User: A tryptophan lies among charged side chains on a helical face of my target, an ESAT-6-like protein from Mycolicibacter.

The target sequence is: MADIIRVQVEALAAQSKNATDAAEEIGQRLAGLRTRMDNLASTWTGGTAAPAYLDIWNEISEECHDMIEDLSWIGKSLSAAASAYTRMEHGAVQAFHEVNRSAPDSGRL

The starting nanobody is: QVQLQESGGGLVQAGGSLRLSCAVSGSVSKIIDMDWYRQAPGKQRELVASLTSRGRTAYADSVKGRFTITRDNAKNTVYLQMNSLKPEDTAVYYCHAILLGSGPSDYFGYYWGQGTQVTVSS

Predicted starting complex, target first:
């Protein structure tokens, strides 16, 4: 039982890290794409096509910001869940010791 | 260019309260989330509280019901209200943010403050 809870805590911590790492990767990729889009915008003077691509870029950027926010929040929530499991394990061990302390004293001789 | 500055730390007796502030300065376009972390001597840095731009929060289990994170969007400032403080809350508290800068080299990044000491005596 204690080993199963320990494995659950470790799994939650690993998924927390995976979520926050994914958020960082999206952010770094977005920063690289922004640099390319800024370069494109500075050299592109053709008609209505450049404004249309920049509008799409802005929409995609806002969606990516929301994904980063959600992934970061999920990662932090998973870390909080791992901590809550650790506290439940301590409470269950404490209750078990109290019950066992009472049970051996049956009063029969 | 973008900087986070914590304030409001200090010495307080157990059961007391403190309010930490973290102000963001520099060319900031958008704040995605802001967080508080803490690090006690000999321990790893741990998340205390987090607040997203859309208002979702996360708290460490050890501080739920005692600590509250809030934000003043007009001042680009996040606060940590710490009530019912315990000696176990003694740590350096760090502000952290995921944000978009307005400068050419700071479009997207993760930023840390320098930390503020909170000491809770019995």
């Amino acid at each position: 039982m204690a080993d199963i809870i320990r494995v659950q805590v470790e799994a939650l911590a690993a998924q927390s890290k995976n979520a926050t790492d994914a958020a960082e990767e999206i952010g770094q990729r977005l920063a690289g794409l922004r640099t390319r889009m800024d370069n494109l915008a500075s050299t592109w003077t053709g008609g209505t096509a450049a404004p249309a691509y920049l509008d799409i870029w802005n929409e995609i950027s806002e969606e990516c910001h929301d994904m980063i926010e959600d992934l970061s929040w999920i990662g932090k929530s998973l870390s909080a869940a791992a901590s809550a499991y650790t506290r439940m394990e301590h409470g269950a061990v404490q209750a078990f010791h109290e019950v066992n302390r009472s049970a051996p004293d049956s009063g029969r001789l | 260019q973008v900087q986070l500055q914590e304030s409001g730390g200090g010495l307080v007796q157990a059961g007391g309260s403190l309010r930490l502030s973290c102000a963001v300065s520099g060319s900031v376009s958008k704040i995605i989330d802001m967080d508080w972390y803490r690090q006690a001597p000999g321990k790893q840095r741990e998340l205390v509280a987090s607040l997203t731009s859309r208002g979702r929060t996360a708290y460490a289990d050890s501080v739920k019901g005692r600590f509250t994170i809030t934000r003043d969007n007009a001042k680009n400032t996040v606060y940590l209200q710490m009530n019912s403080l315990k000696p176990e809350d003694t740590a350096v508290y760090y502000c952290h943010a995921i944000l978009l800068g307005s400068g050419p080299s700071d479009y997207f990044g993760y930023y840390w403050g320098q930390g503020t000491q909170v000491t809770v005596s019995s």

How do they meet?

Reply: With each chain numbered sequentially, not by an antibody scheme, that tryptophan is target Trp73. The binder's CDR2 loop meets it and the target's acidic Asp66, Glu69 and Asp70. CDR1 aspartates pair with target Lys76, while CDR3 reaches target His65 and a neighbouring helix. All structures and binding effects here are computed predictions rather than experimental measurements.

User: The starting nanobody is our working design. Does the swap Ile32His weaken or strengthen binding?

Reply: It greatly weakens predicted binding. Ile32, in CDR1, rests against target Ile68 and Glu69, and the variant cannot be placed reliably. A polar ring probably suits this spot less than a hydrocarbon side chain. Ile32 stays.

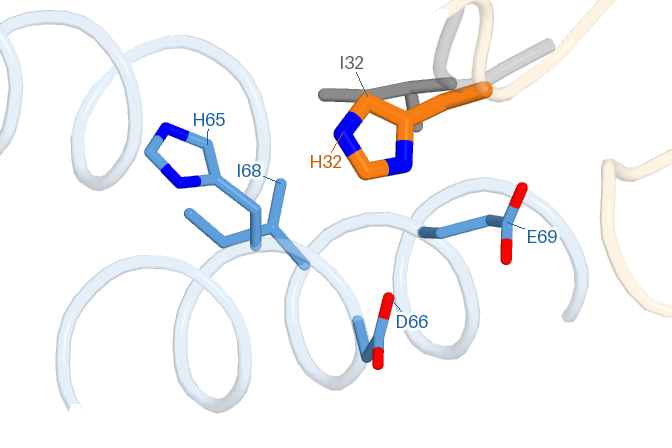
Ile32His near target His65, Ile68 and Glu69, with the old side chain gray, the new one orange and target residues blue. Throughout, dashed lines are the polar contacts of just the one model drawn; the discussion ignores those that don't recur across predictions.

User: Where does a variant with Thr52Asp, Ser53Asn, Arg54Tyr and Phe108His stand against the working design?

Reply: Far behind in predicted binding, so it is dropped. Binder Thr52, Ser53 and Arg54 all hydrogen-bond to target Glu69, and binder Phe108 lies against target Gly27 and Ile68. No dependable complex emerges. Adding negative charge and removing positive charge beside an acidic patch may hurt, but no swap is isolated.

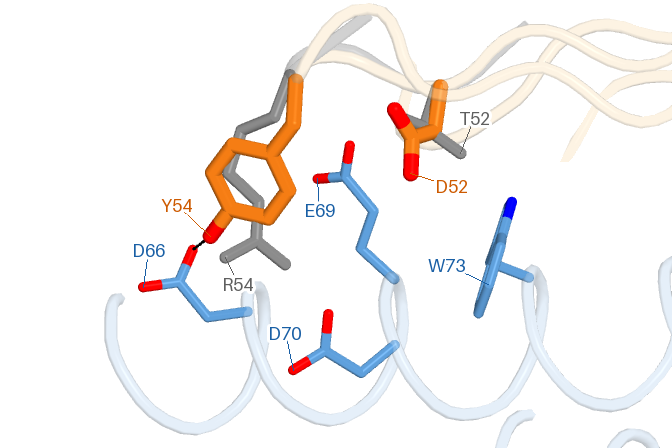
Arg54Tyr and Thr52Asp beside target Asp66, Glu69, Asp70 and Trp73.

User: Can the Arg56Leu variant out-bind the working design?

Reply: No, it is predicted to fall short. In CDR2, leucine keeps arginine's contact with target Trp73 but loses its salt bridge to target Asp70. Binder Asp33 gains a hydrogen bond to target Ser72, apparently too little compensation. Arg56 stays.

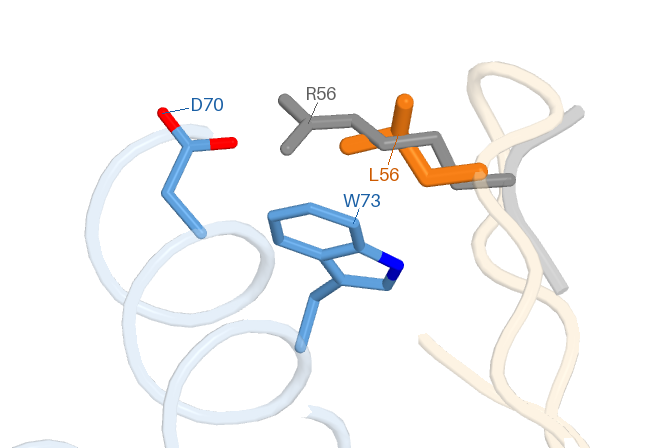
Arg56Leu beside target Asp70 and Trp73.

User: Is Leu100Ile a gain-of-affinity swap?

Reply: Yes, predicted affinity improves, and Ile100 joins the working design. Both side chains at this CDR3 position lean on target His65, so that contact does not explain the gain. Branching nearer the backbone might steady the loop.

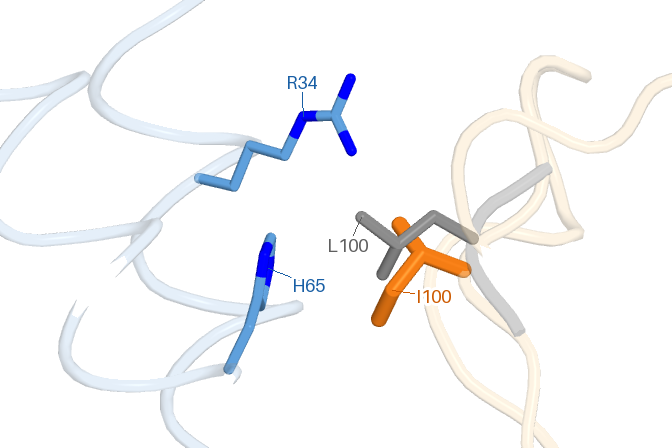
Leu100Ile near target Arg34 and His65.

User: Does combining Lys30Arg, Asp33Trp, Arg54Tyr and Tyr107Ala improve binding, or is it a liability?

Reply: It is a large predicted liability and is discarded. Binder Lys30, Asp33 and Arg54 form salt bridges with the target's Glu62, Lys76 and acidic patch respectively, while binder Tyr107 meets target Arg34. The variant's placement is uncertain. Disrupted charge pairing is a plausible cause, though the blame cannot be divided.

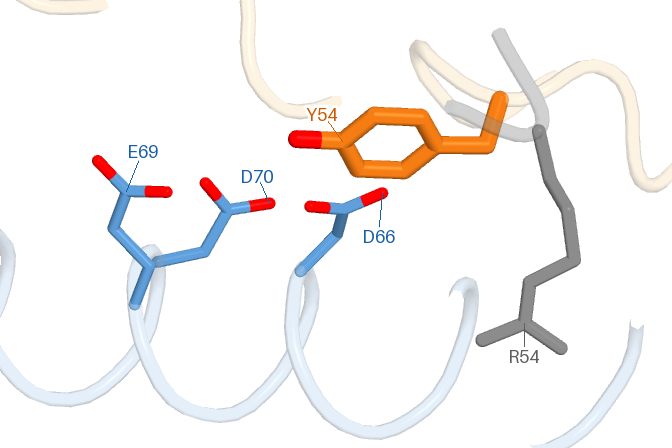
Arg54Tyr beside target Asp66, Glu69 and Asp70.

User: True or false: Ala58Val strengthens binding.

Reply: True, modelled binding improves. This CDR2 alanine only grazes target Trp73 and Ser77, whereas valine nestles against both and target Lys76, probably filling spare room. Binder Asp33 also gains a hydrogen bond to target Ser72. Val58 is carried forward.

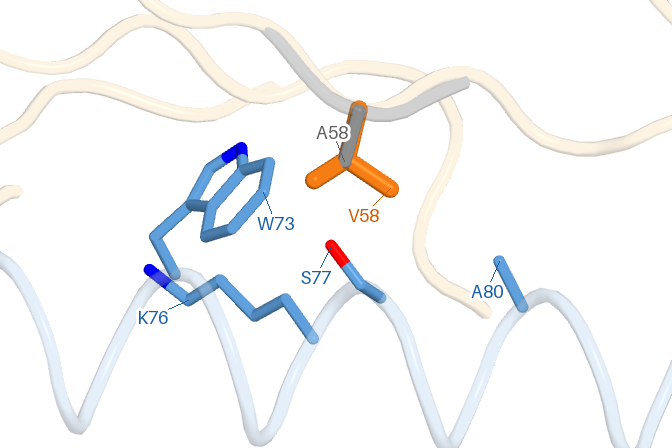
Ala58Val among target Trp73, Lys76, Ser77 and Ala80.

User: Does Thr52Lys weaken or strengthen binding?

Reply: It sharply weakens predicted binding. Thr52 hydrogen-bonds to target Glu69 and fits against both it and Trp73, while lysine yields no trustworthy arrangement. Positive charge looks attractive near glutamate, but the long side chain probably lacks room. Thr52 stays.

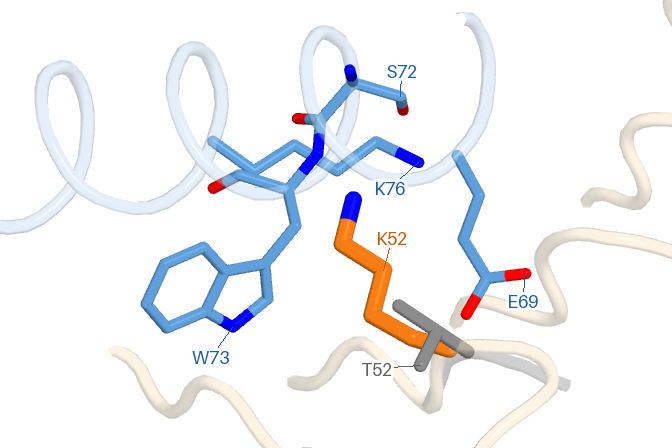
Thr52Lys laid onto the earlier design's pose, with target Glu69, Ser72, Trp73 and Lys76.

User: Where does Ser50Thr stand relative to the working design?

Reply: About level in predicted binding. The added methyl group turns a glancing CDR2 contact with target Lys76 into a closer one, without evident benefit. Ser50 is retained.

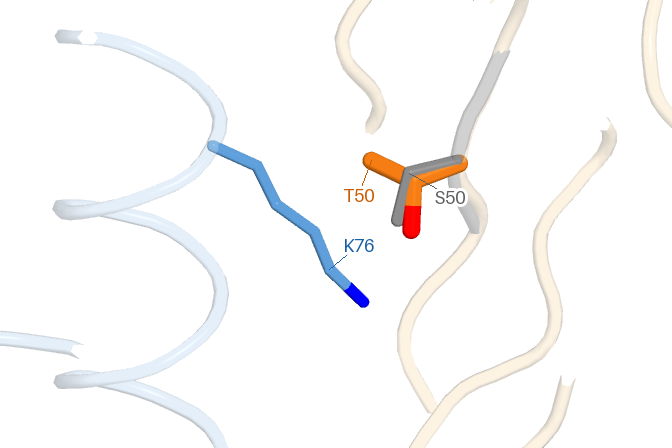
Ser50Thr beside target Lys76.

User: Can the Pro104Ser variant out-bind the working design?

Reply: No, the prediction is a tie. This CDR3 proline has no lasting target contact, and serine merely brushes target Thr35. The swap is not kept.

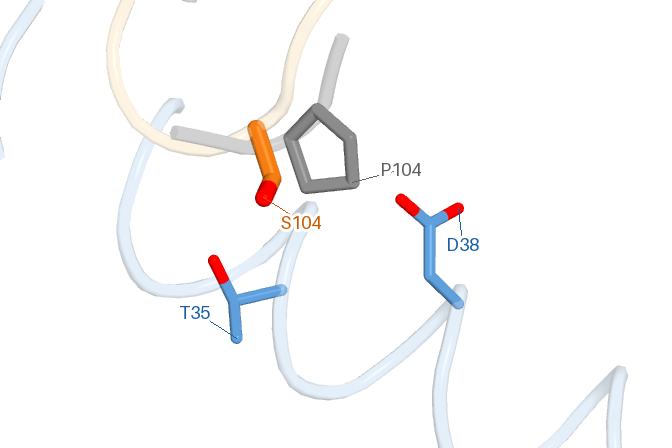
Pro104Ser near target Thr35 and Asp38.

User: Is Arg56Phe a gain-of-affinity swap?

Reply: No, computed affinity is about unchanged, so Arg56 remains. Like leucine, phenylalanine loses the bridge to target Asp70 and still touches Trp73. Its aromatic ring may compensate better, although the working design has also changed since the leucine trial.

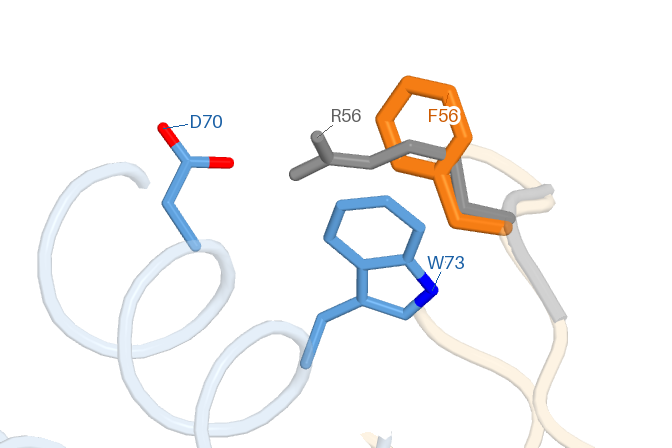
Arg56Phe beside target Asp70 and Trp73.

User: Do Arg56Asn, Ser102Thr, Gly103Asn and Pro104Ser together improve binding, or are they a liability?

Reply: They improve predicted binding, and all enter the working design. Asn56 keeps contact with target Trp73 without bridging to Asp70. In a previously unengaged stretch of CDR3, Thr102 makes a backbone hydrogen bond with target Arg34, and Ser104 hydrogen-bonds to target Asp38, while Asn103 stays free. These bonds may explain the gain, but no single swap earns the credit, and Pro104Ser alone is neutral.

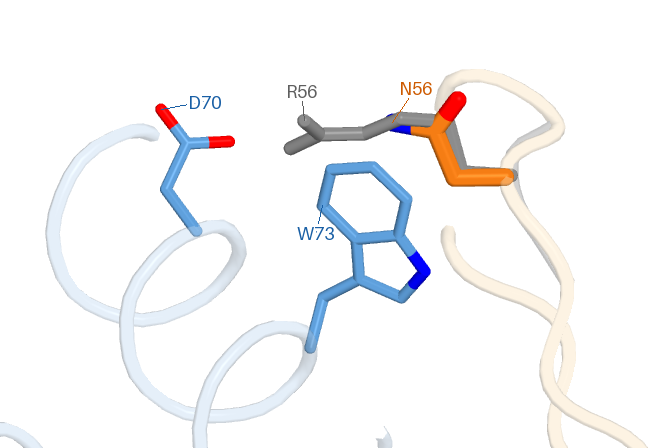
Arg56Asn beside target Asp70 and Trp73.

User: True or false: Arg54Ser strengthens binding.

Reply: False; predicted binding is essentially unchanged. Arginine's salt bridges to target Asp66, Glu69 and Asp70 disappear, as does binder Lys30's bridge to Asp66. Serine still holds Glu69 through backbone and side-chain hydrogen bonds, which may suffice, since exposed salt bridges often add little in water. Arg54 stays.

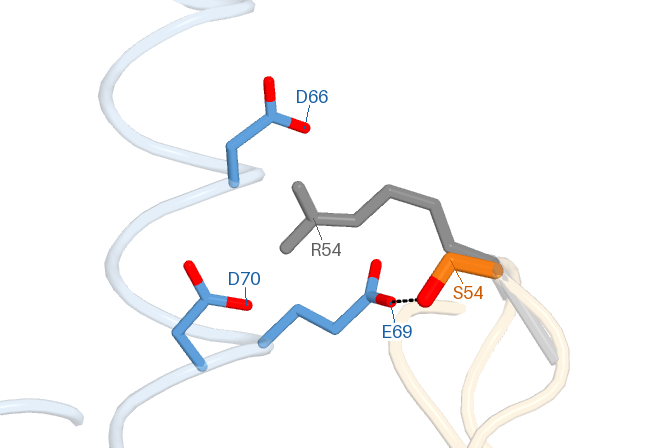
Arg54Ser beside target Asp66, Glu69 and Asp70.

User: Does Tyr107Arg weaken or strengthen binding?

Reply: It weakens modelled binding. The CDR3 tyrosine lies across target Leu30, Ala31 and Arg34 and hydrogen-bonds to target His65, whereas arginine only skims Ala31. Binder Thr102 and Ser104 lose their hydrogen bonds too, suggesting that the ring positions the loop. Tyr107 is kept.

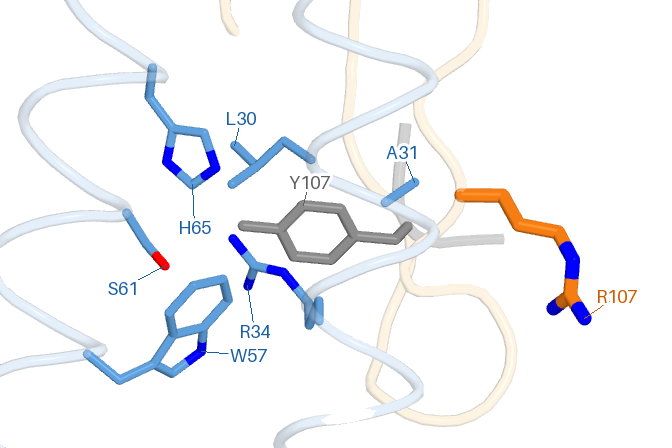
Tyr107Arg near target Leu30, Ala31, Arg34 and His65.

User: Where does a variant with Ile32Leu, Asn56Tyr, Ile100Val and Phe108Arg stand?

Reply: Far behind the working design in the predictions, so it is set aside. Tyr56 and Val100 preserve contact with target Trp73 and His65 respectively. However, Leu32 loosens from target His65, Ile68 and Glu69, and Arg108 only grazes target Glu24, where phenylalanine covers Glu24, Gly27, Gln28 and Ile68. Binder Thr52 and Arg54 lose hydrogen bonds, and binder Asp33 comes close to the like-charged target Glu69. Poorer hydrophobic packing may shift the interface, but this trial cannot separate the swaps.

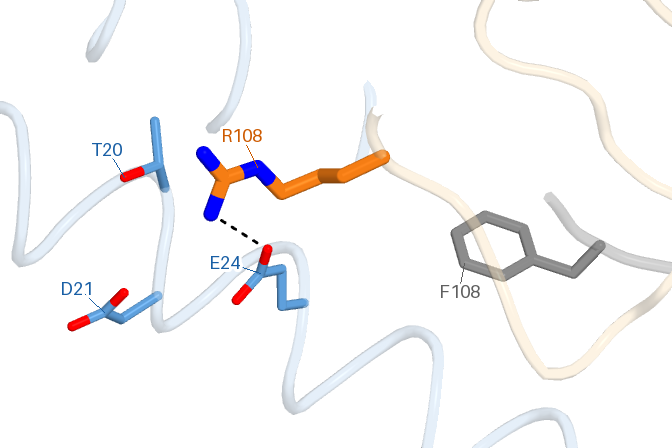
Phe108Arg, with the old binder laid onto the new pose, near target Thr20, Asp21 and Glu24.

User: Can a variant with Asp35Glu, Arg54Asn, Asn56Val and His96Glu out-bind the working design?

Reply: No, it is predicted to fall far short and is not adopted. Binder Asp35 forms a salt bridge with target Lys76, which binder His96 lightly touches, while Arg54 and Asn56 meet the target's acidic patch and Trp73. Without a reliable structure for the variant, the cause remains unclear.

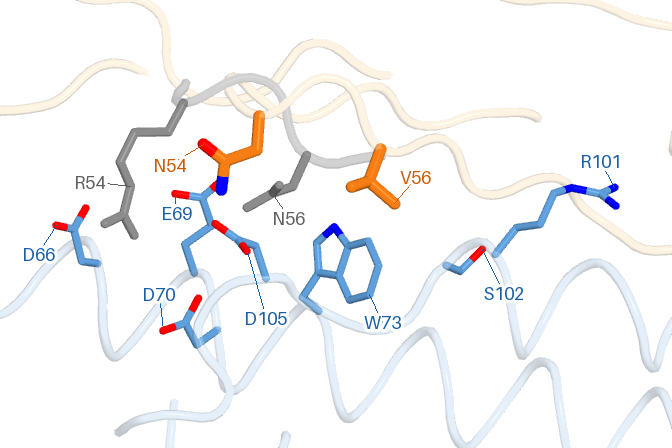
Arg54Asn and Asn56Val near target Asp66, Glu69, Asp70 and Trp73.

User: Is Ser53Arg a gain-of-affinity swap?

Reply: No, expected affinity is about the same. Arginine keeps the backbone hydrogen bond to target Glu69 and adds salt bridges to it and target Asp66. Binder Lys30 and Arg54 lose their own bridges to Asp66, so the charges seem merely to trade partners. Ser53 stays.

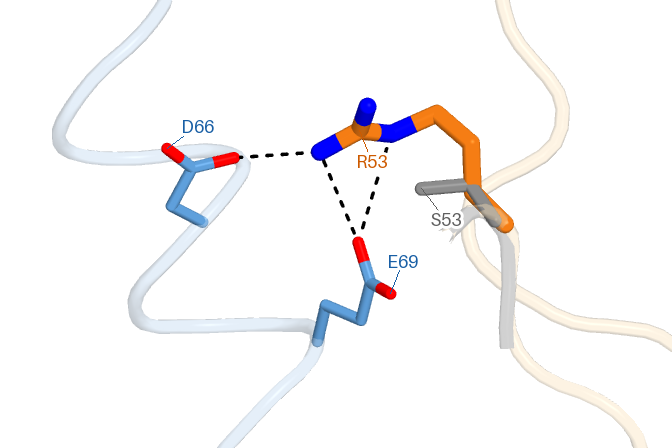
Ser53Arg beside target Asp66 and Glu69.

User: Does Asp33Tyr improve binding, or is it a liability?

Reply: It is a severe predicted liability. Aspartate forms a salt bridge with target Lys76 and a hydrogen bond with target Ser72. Tyrosine presses against both and target Trp73 but makes neither bond, and binder Lys30 and Arg54 lose their bridges to target Asp66. Bulk apparently cannot replace this polar pairing, so Asp33 stays.

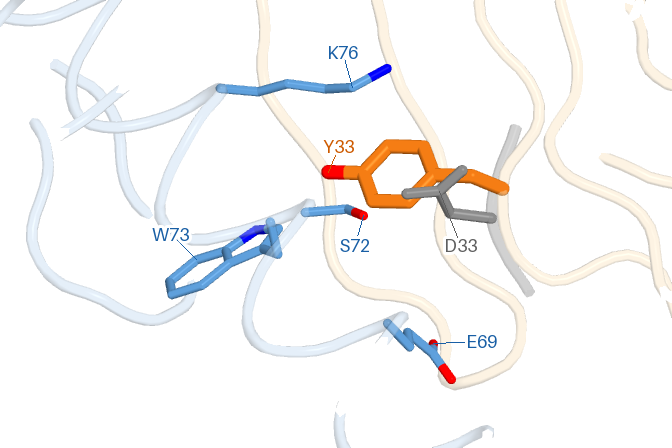
Asp33Tyr among target Glu69, Ser72, Trp73 and Lys76.

User: Which design is best overall?

Reply: The one carrying Arg56Asn, Ala58Val, Leu100Ile, Ser102Thr, Gly103Asn and Pro104Ser. It is predicted to bind far better than the start, with a confidently modelled interface.

Its sequence is: QVQLQESGGGLVQAGGSLRLSCAVSGSVSKIIDMDWYRQAPGKQRELVASLTSRGNTVYADSVKGRFTITRDNAKNTVYLQMNSLKPEDTAVYYCHAILIGTNSSDYFGYYWGQGTQVTVSS

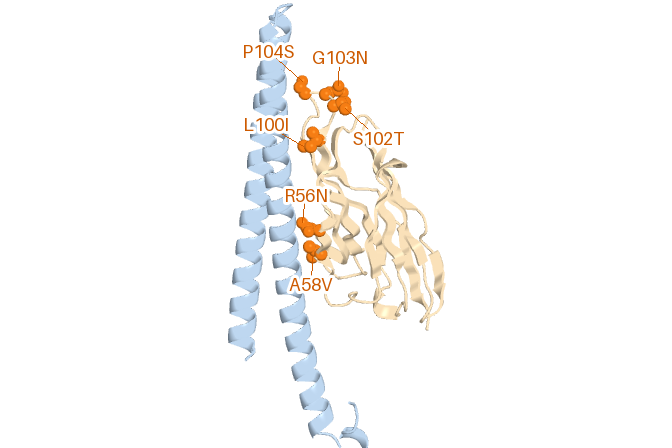
The whole final complex, with the target pale blue, the binder pale orange and side chains that differ from the start as orange spheres.

User: What does this target want from a binder?

Reply: The predictions favor a nonpolar isoleucine at binder position 32 against target Ile68, aspartate at 33 facing target Lys76, a compact threonine at 52 by target Glu69 and Trp73, and tyrosine at 107 spanning the helices. Binder Asp35 and Phe108 also look worth keeping, though they change only in groups.

Predicted gains come from beta-branched side chains at binder positions 58 and 100, and from the combined swaps that include CDR3 hydrogen bonds to target Arg34 and Asp38. Binder positions 53 and 54 each accept serine or arginine, both of which engage target Glu69, and position 56 need not be charged, although leucine fares worse there.

The predictions disfavor histidine at binder position 32, aromatic bulk at 33, lysine at 52 and arginine at 107. Extra salt bridges to the target's acidic patch do not by themselves promise better predicted binding.